User: What surface does this minibinder cover on its target, a VOC domain-containing protein from Rhizobium?

Target: MNAAGIGRIILYAHDVDAMVAFYAHHFGFRARSVLGEAMTELTPVEGGTVLLIQKAGDGLTHGQSILELVFDVVDVDDFVTRATERGLAFSPVVQAEGYRYARTTDPNGNTISVSSRAFMPR

Starting binder: QLPLITKEEKKAFLKEAQEAYEKAVAELEAAGEAEEIDRLIVSNTFTTKNGYTVRVEFQGDEVDWYYN

Expert: It covers an exposed strand, R30 to V34, the loop residues D15 and L35, and a helix bearing D17, A21, A24 and H25. The binder's third strand pairs with the target strand through backbone hydrogen bonds. Every structure and binding outcome here comes from prediction, and none is measured. Each round is compared with the reference, the best design so far.

User: Round 1 changes the binder's L to V at position 4 and F to L at position 58. What happens?

Expert: The pair is predicted to bind about as well as the start, which remains the reference. V4, in a loop, keeps leucine's contacts with the target's A21 and H25. Position 58, on the second strand, loses steady contact with the target's L35, while the binder's L14 reaches it, perhaps compensating. The binder's K7 also loses its salt bridges to D15 and D17.

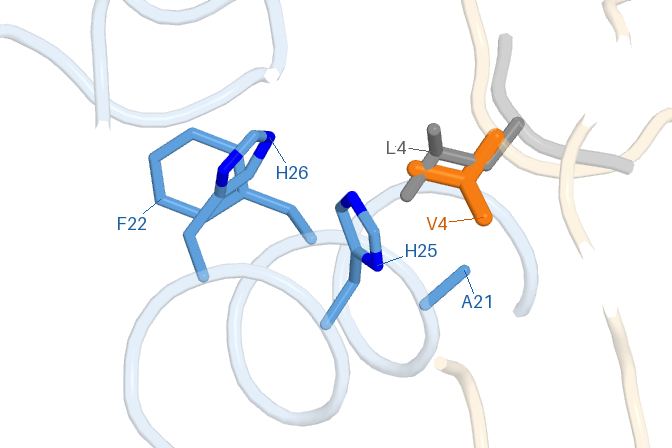
L to V at position 4, with the old side chain gray, the new one orange, and target residues A21, F22, H25 and H26 blue. Each close-up shows one of several predicted models, with close polar atoms joined by dashes; the text counts only contacts that most of the models share.

User: And L to V at position 4 alone?

Expert: Predicted binding is again essentially unchanged, so leucine stays. Valine is shorter but still nonpolar, and still reaches the target's A21 and H25.

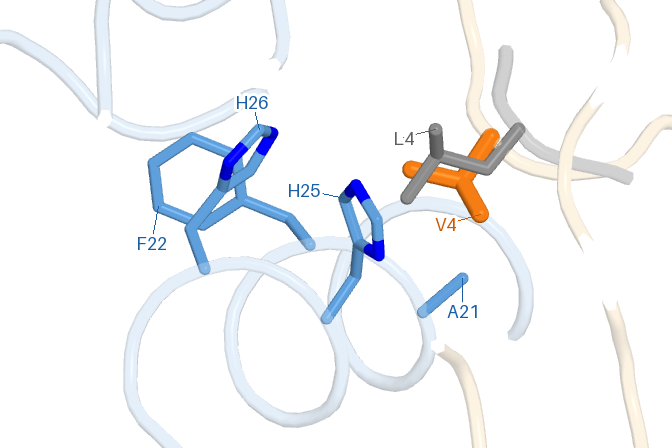
L to V at position 4, near target residues A21, F22, H25 and H26.

User: What about L to H at position 4?

Expert: It is predicted to bind worse and is dropped. The complex has no reliable predicted arrangement, so contacts cannot explain the result. A polar ring may be a poor match for the target's A21 methyl group.

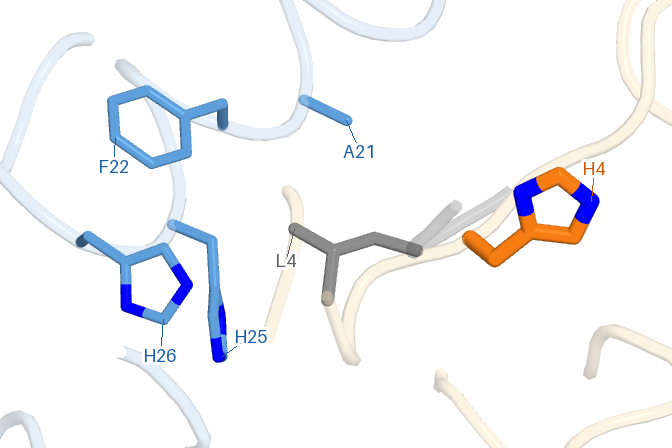
L to H at position 4, near target residues A21, F22, H25 and H26.

User: Round 4 is D to Q at position 64. How does it fare?

Expert: This mutation is also predicted to bind worse, and the reference stands. D64, on the binder's third strand, forms salt bridges with the target's R30 and R32. Neutral glutamine cannot, which is a plausible cause, though its placement is too uncertain to inspect.

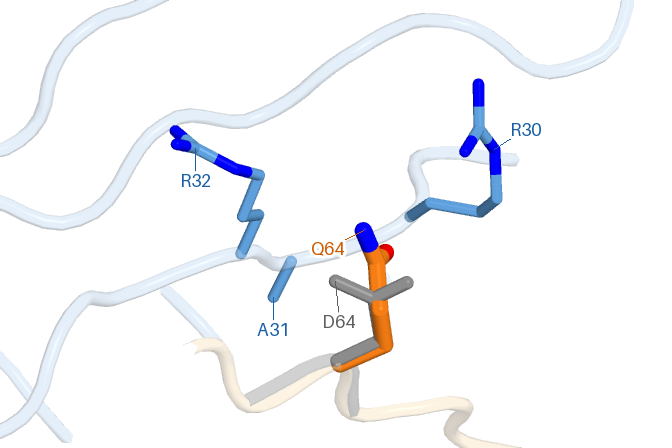
D to Q at position 64, beside target residues R30, A31 and R32.

User: What does L to F at position 4 do?

Expert: It makes no real difference to predicted binding and is not kept. The ring meets the target's A21 and H25 as leucine does, so there seems to be room for a larger nonpolar group. New contacts from the binder's ends, Q1 to L88 and N68 to R86, bring no net gain.

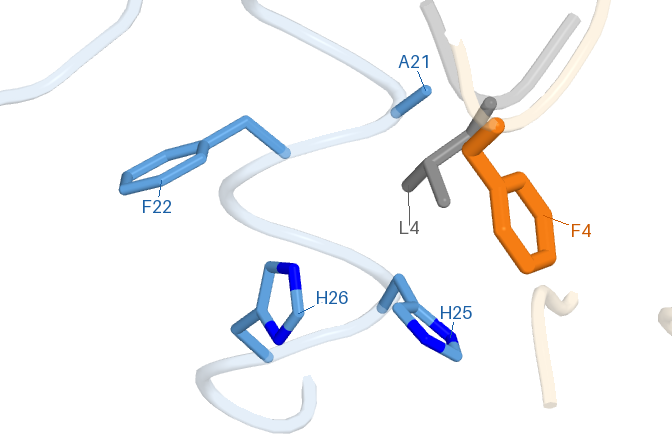
L to F at position 4, near target residues A21, F22, H25 and H26.

User: And L to I at position 4?

Expert: Isoleucine is predicted to bind better, and this becomes the reference. It touches the same target residues, A21 and H25, while the binder's Q1 gains G87 and L88 and its K7 loses the D15 salt bridge. Isoleucine may combine branching near the backbone with more reach than valine, but the contacts alone do not explain its advantage.

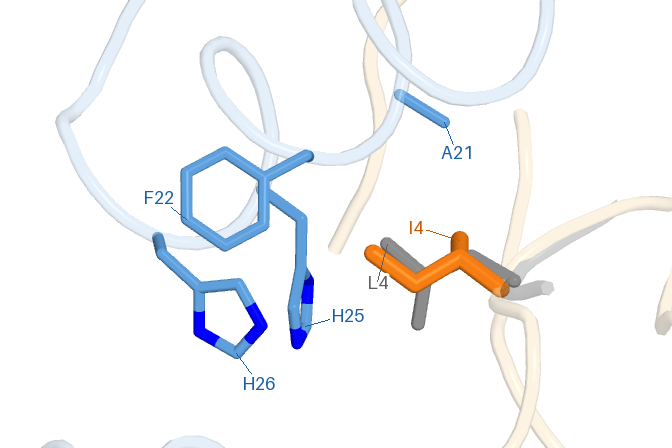
L to I at position 4, near target residues A21, F22, H25 and H26.

User: Round 7 takes Y to A at position 67. What is the outcome?

Expert: The design is predicted to bind far worse, so tyrosine stays. From the third strand, Y67 lies across the target's A21, A24 and H25. Alanine keeps the latter two and adds a backbone hydrogen bond to H25, but loses A21. The binder's D64 also loses its R30 salt bridge. The broad ring probably covers this helix in a way a methyl group cannot.

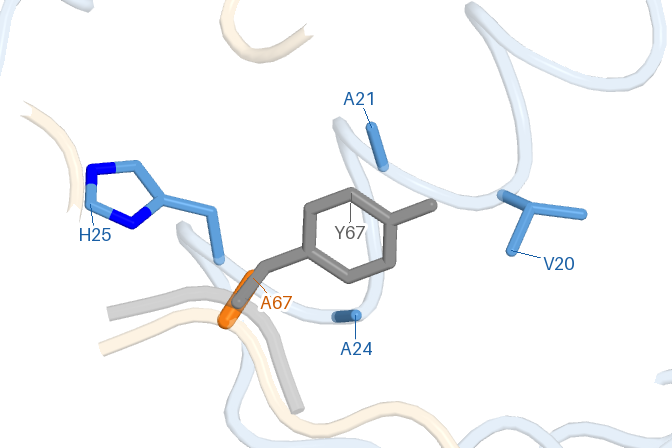
Y to A at position 67, facing target residues V20, A21, A24 and H25.

User: How about N to Q at position 68?

Expert: Predicted binding holds level, and the mutation is set aside. The binder's terminal N68 only grazes the target's H25 and R86, whereas Q68 makes backbone hydrogen bonds to them. Meanwhile Q1 loses G87 and L88, so the changes may cancel.

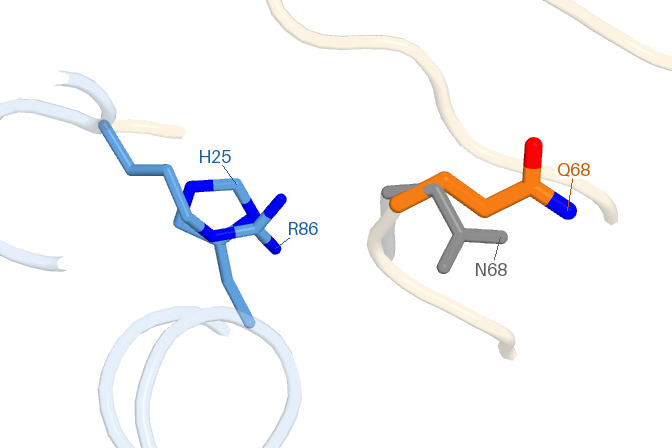
N to Q at position 68, beside target residues H25 and R86.

User: Round 9 combines Q to W at position 1 with D to E at position 64. What follows?

Expert: Together they are predicted to bind far worse, and neither is kept. The binder's first residue shifts from the target's G87 and L88 to P107. E64 retains the negative charge but only brushes R30, A31 and R32, without the salt bridges. Its extra length may misplace that charge, although either mutation could be responsible.

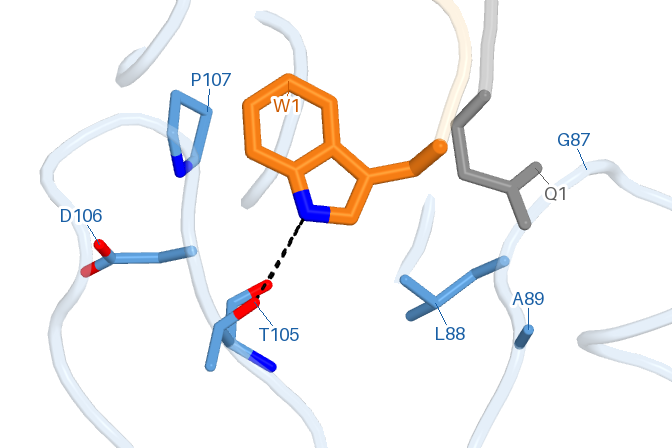
Q to W at position 1, with target residues G87, L88, A89, T105, D106 and P107.

User: What comes of Y to N at position 52?

Expert: It is predicted to bind better and becomes the reference. Y52, on the second strand, rests against the target's H25, which asparagine hardly reaches. The binder's K7 regains its D15 salt bridge, but D64 loses the one to R30, and Q1 leaves G87 and L88. These contacts offer no clear explanation, though removing the ring may relieve crowding near H25.

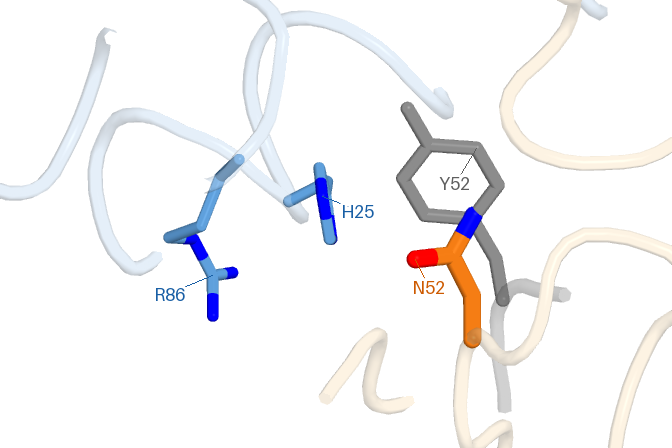
Y to N at position 52, near target residues H25 and R86.

User: And N to E at position 52?

Expert: Glutamate is predicted to bind worse, so N52 remains. Both side chains merely skim the target's H25, and the binder's D64 even recovers its R30 salt bridge. The contacts leave the loss unexplained; added length or charge may be unwelcome here.

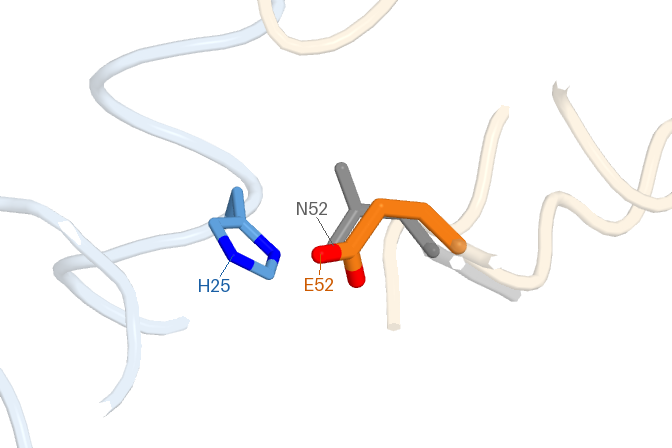
N to E at position 52, near target residue H25.

User: Round 12 pairs I to F at position 4 with D to N at position 64. How does that compare?

Expert: The combination is predicted to bind worse and is discarded. F4 keeps the target's A21 and H25. N64 still lies against R30 and R32, but trades the R32 salt bridge for a hydrogen bond to R30. Both the lost charge and the lost isoleucine could contribute.

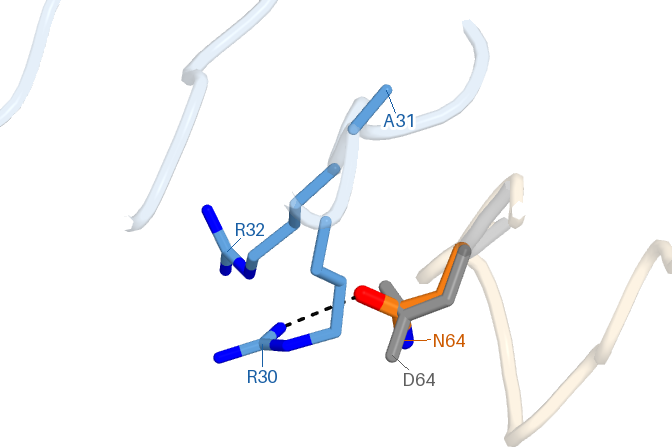
D to N at position 64, beside target residues R30, A31 and R32.

User: What about D to W at position 64?

Expert: With tryptophan, the design is predicted to bind worse, leaving the reference unchanged. The ring contacts the target's R30 and R32, but the R32 salt bridge disappears. This suggests that covering the arginines is no substitute for a well-placed negative charge.

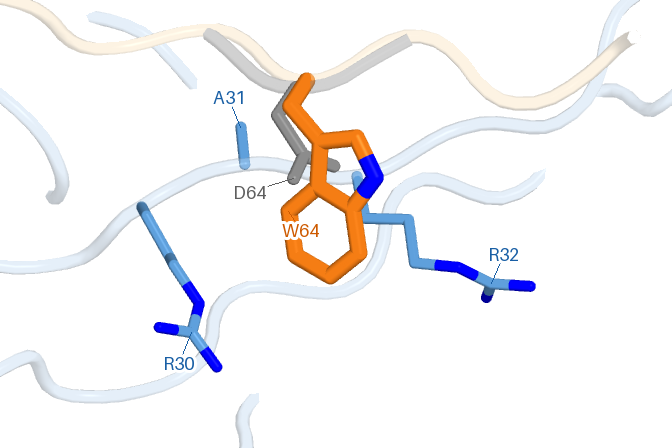
D to W at position 64, beside target residues R30, A31 and R32.

User: Round 14 is E to Y at position 62. What happens?

Expert: It is predicted to bind much as before and is not adopted. On the third strand, tyrosine replaces a salt bridge to the target's R32 with close contact along R32 and V34, while the binder's F58 loses L35. Charge appears more dispensable here than at position 64.

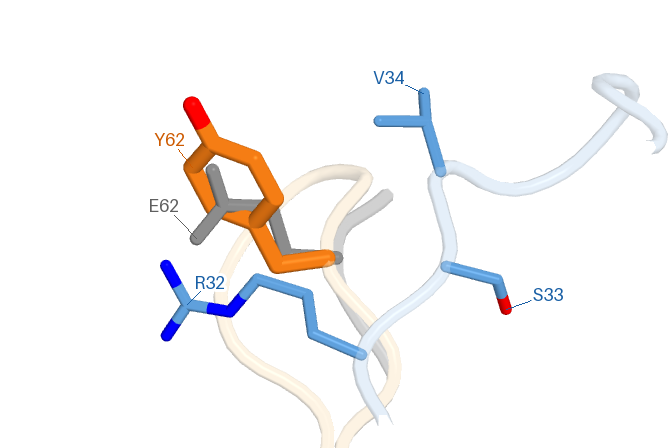
E to Y at position 62, beside target residues R32, S33 and V34.

User: And W to I at position 65?

Expert: This one is predicted to bind better and takes over as the reference. Either residue makes the same backbone hydrogen bond with the target's A31, so the contacts do not account for the gain. Isoleucine generally favors strands and might steady the pairing.

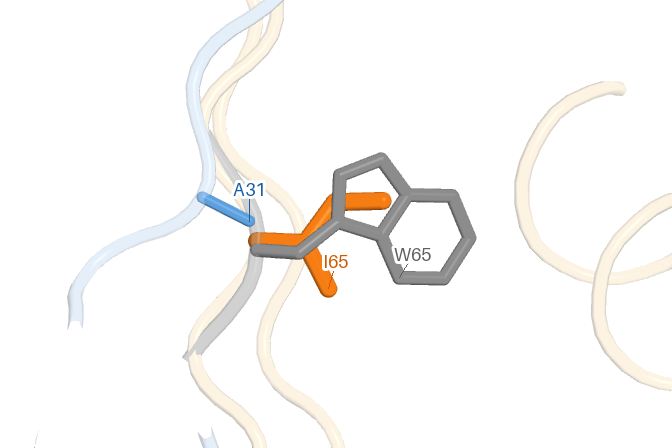
W to I at position 65, opposite target residue A31.

User: Round 16 brings K to H at position 7 and E to I at position 62. What is the result?

Expert: The pair is predicted to bind better, and both mutations enter the reference. In the binder's first helix, H7 replaces lysine's salt bridges to the target's D15 and D17 with hydrogen bonds, and also nestles against D17. I62 rests against R32, which E62 by now only grazes. A closer fit at either site could help, but neither mutation can be credited alone.

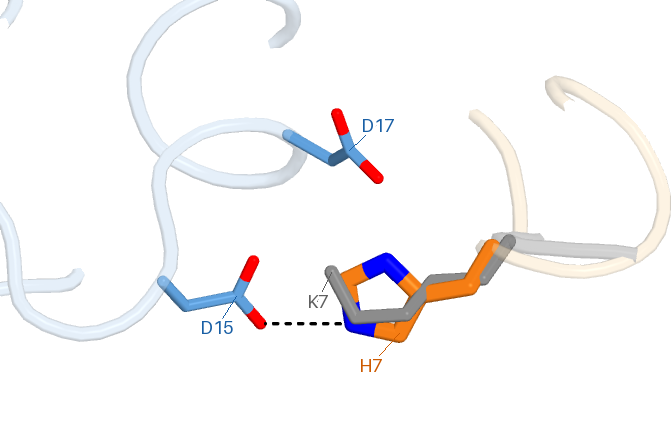
K to H at position 7, facing target residues D15 and D17.

User: What does D to K at position 61 do?

Expert: Predicted binding stays about the same, so D61 is retained. In the loop before the third strand, both residues touch the target's L35 and share a backbone hydrogen bond with it. That bond needs no particular side chain, which may be why charge reversal is tolerated.

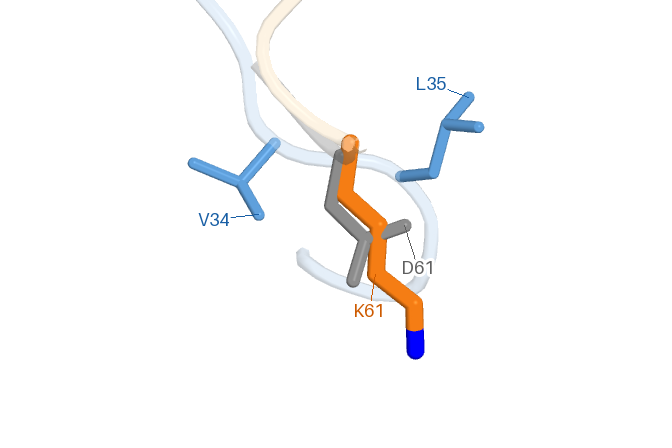
D to K at position 61, near target residues V34 and L35.

User: How does Y to R at position 67 fare?

Expert: Arginine is predicted to bind far worse and is rejected. The reference's Y67 spans the target's V20, A21, A24 and H25, while the mutant yields no trustworthy arrangement. A flexible, charged chain presumably cannot replace an aromatic ring on this largely nonpolar patch.

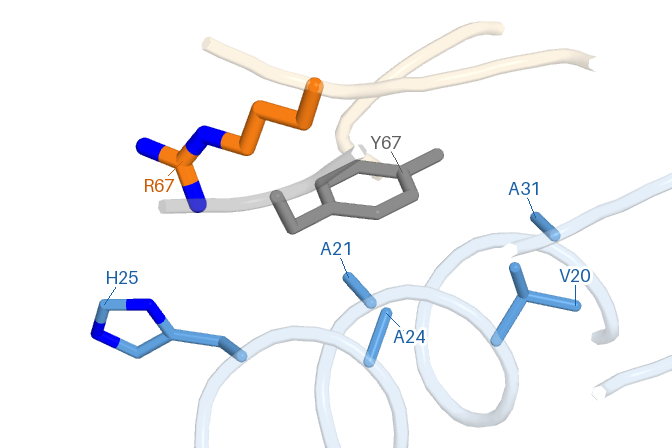
Y to R at position 67, with target residues V20, A21, A24, H25 and A31.

User: And D to T at position 61?

Expert: There is no appreciable change in predicted binding, and the reference stays. Threonine gives up close contact with the target's L35 but preserves the backbone hydrogen bond, again suggesting that the backbone matters most here.

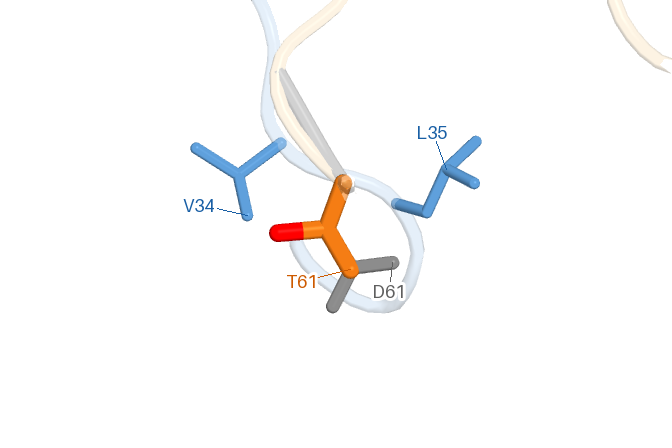
D to T at position 61, near target residues V34 and L35.

User: Which design comes out best overall?

Expert: The reference from round 16, which is predicted to bind far better than the start. It carries I4, H7, N52, I62 and I65, and its modelled interface is confident.

Final binder: QLPIITHEEKKAFLKEAQEAYEKAVAELEAAGEAEEIDRLIVSNTFTTKNGNTVRVEFQGDIVDIYYN

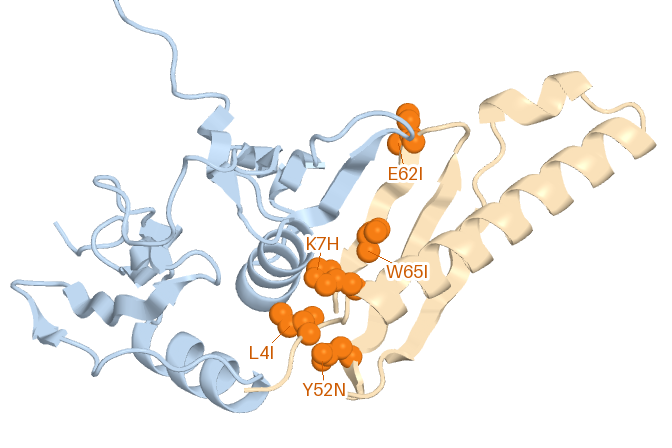
The final complex, with the target pale blue, the binder pale orange, and side chains that differ from the start as orange spheres.

User: What does this target want from a binder?

Expert: The predictions favor a paired strand, with the backbones of binder positions 61, 63 and 65 bonding to the target's L35, S33 and A31. Position 61 tolerates varied side chains, while 65 prefers isoleucine to tryptophan. Aspartate at 64 suits the target's R30 and R32, and every design replacing it is predicted to bind worse.

On the target's helix, they favor tyrosine at binder position 67 and a nonpolar residue at 4, with isoleucine the best tried. Nearby, asparagine is preferred at 52. Histidine at 7, facing the target's D15 and D17, and isoleucine at 62, against R32, are supported only as a pair. The binder's K10 to D17 salt bridge and its V63 and Y66 contacts persist, but are untested.

The predictions argue against alanine or arginine at binder position 67, histidine at 4, glutamate at 52, and giving up the short acidic side chain at 64.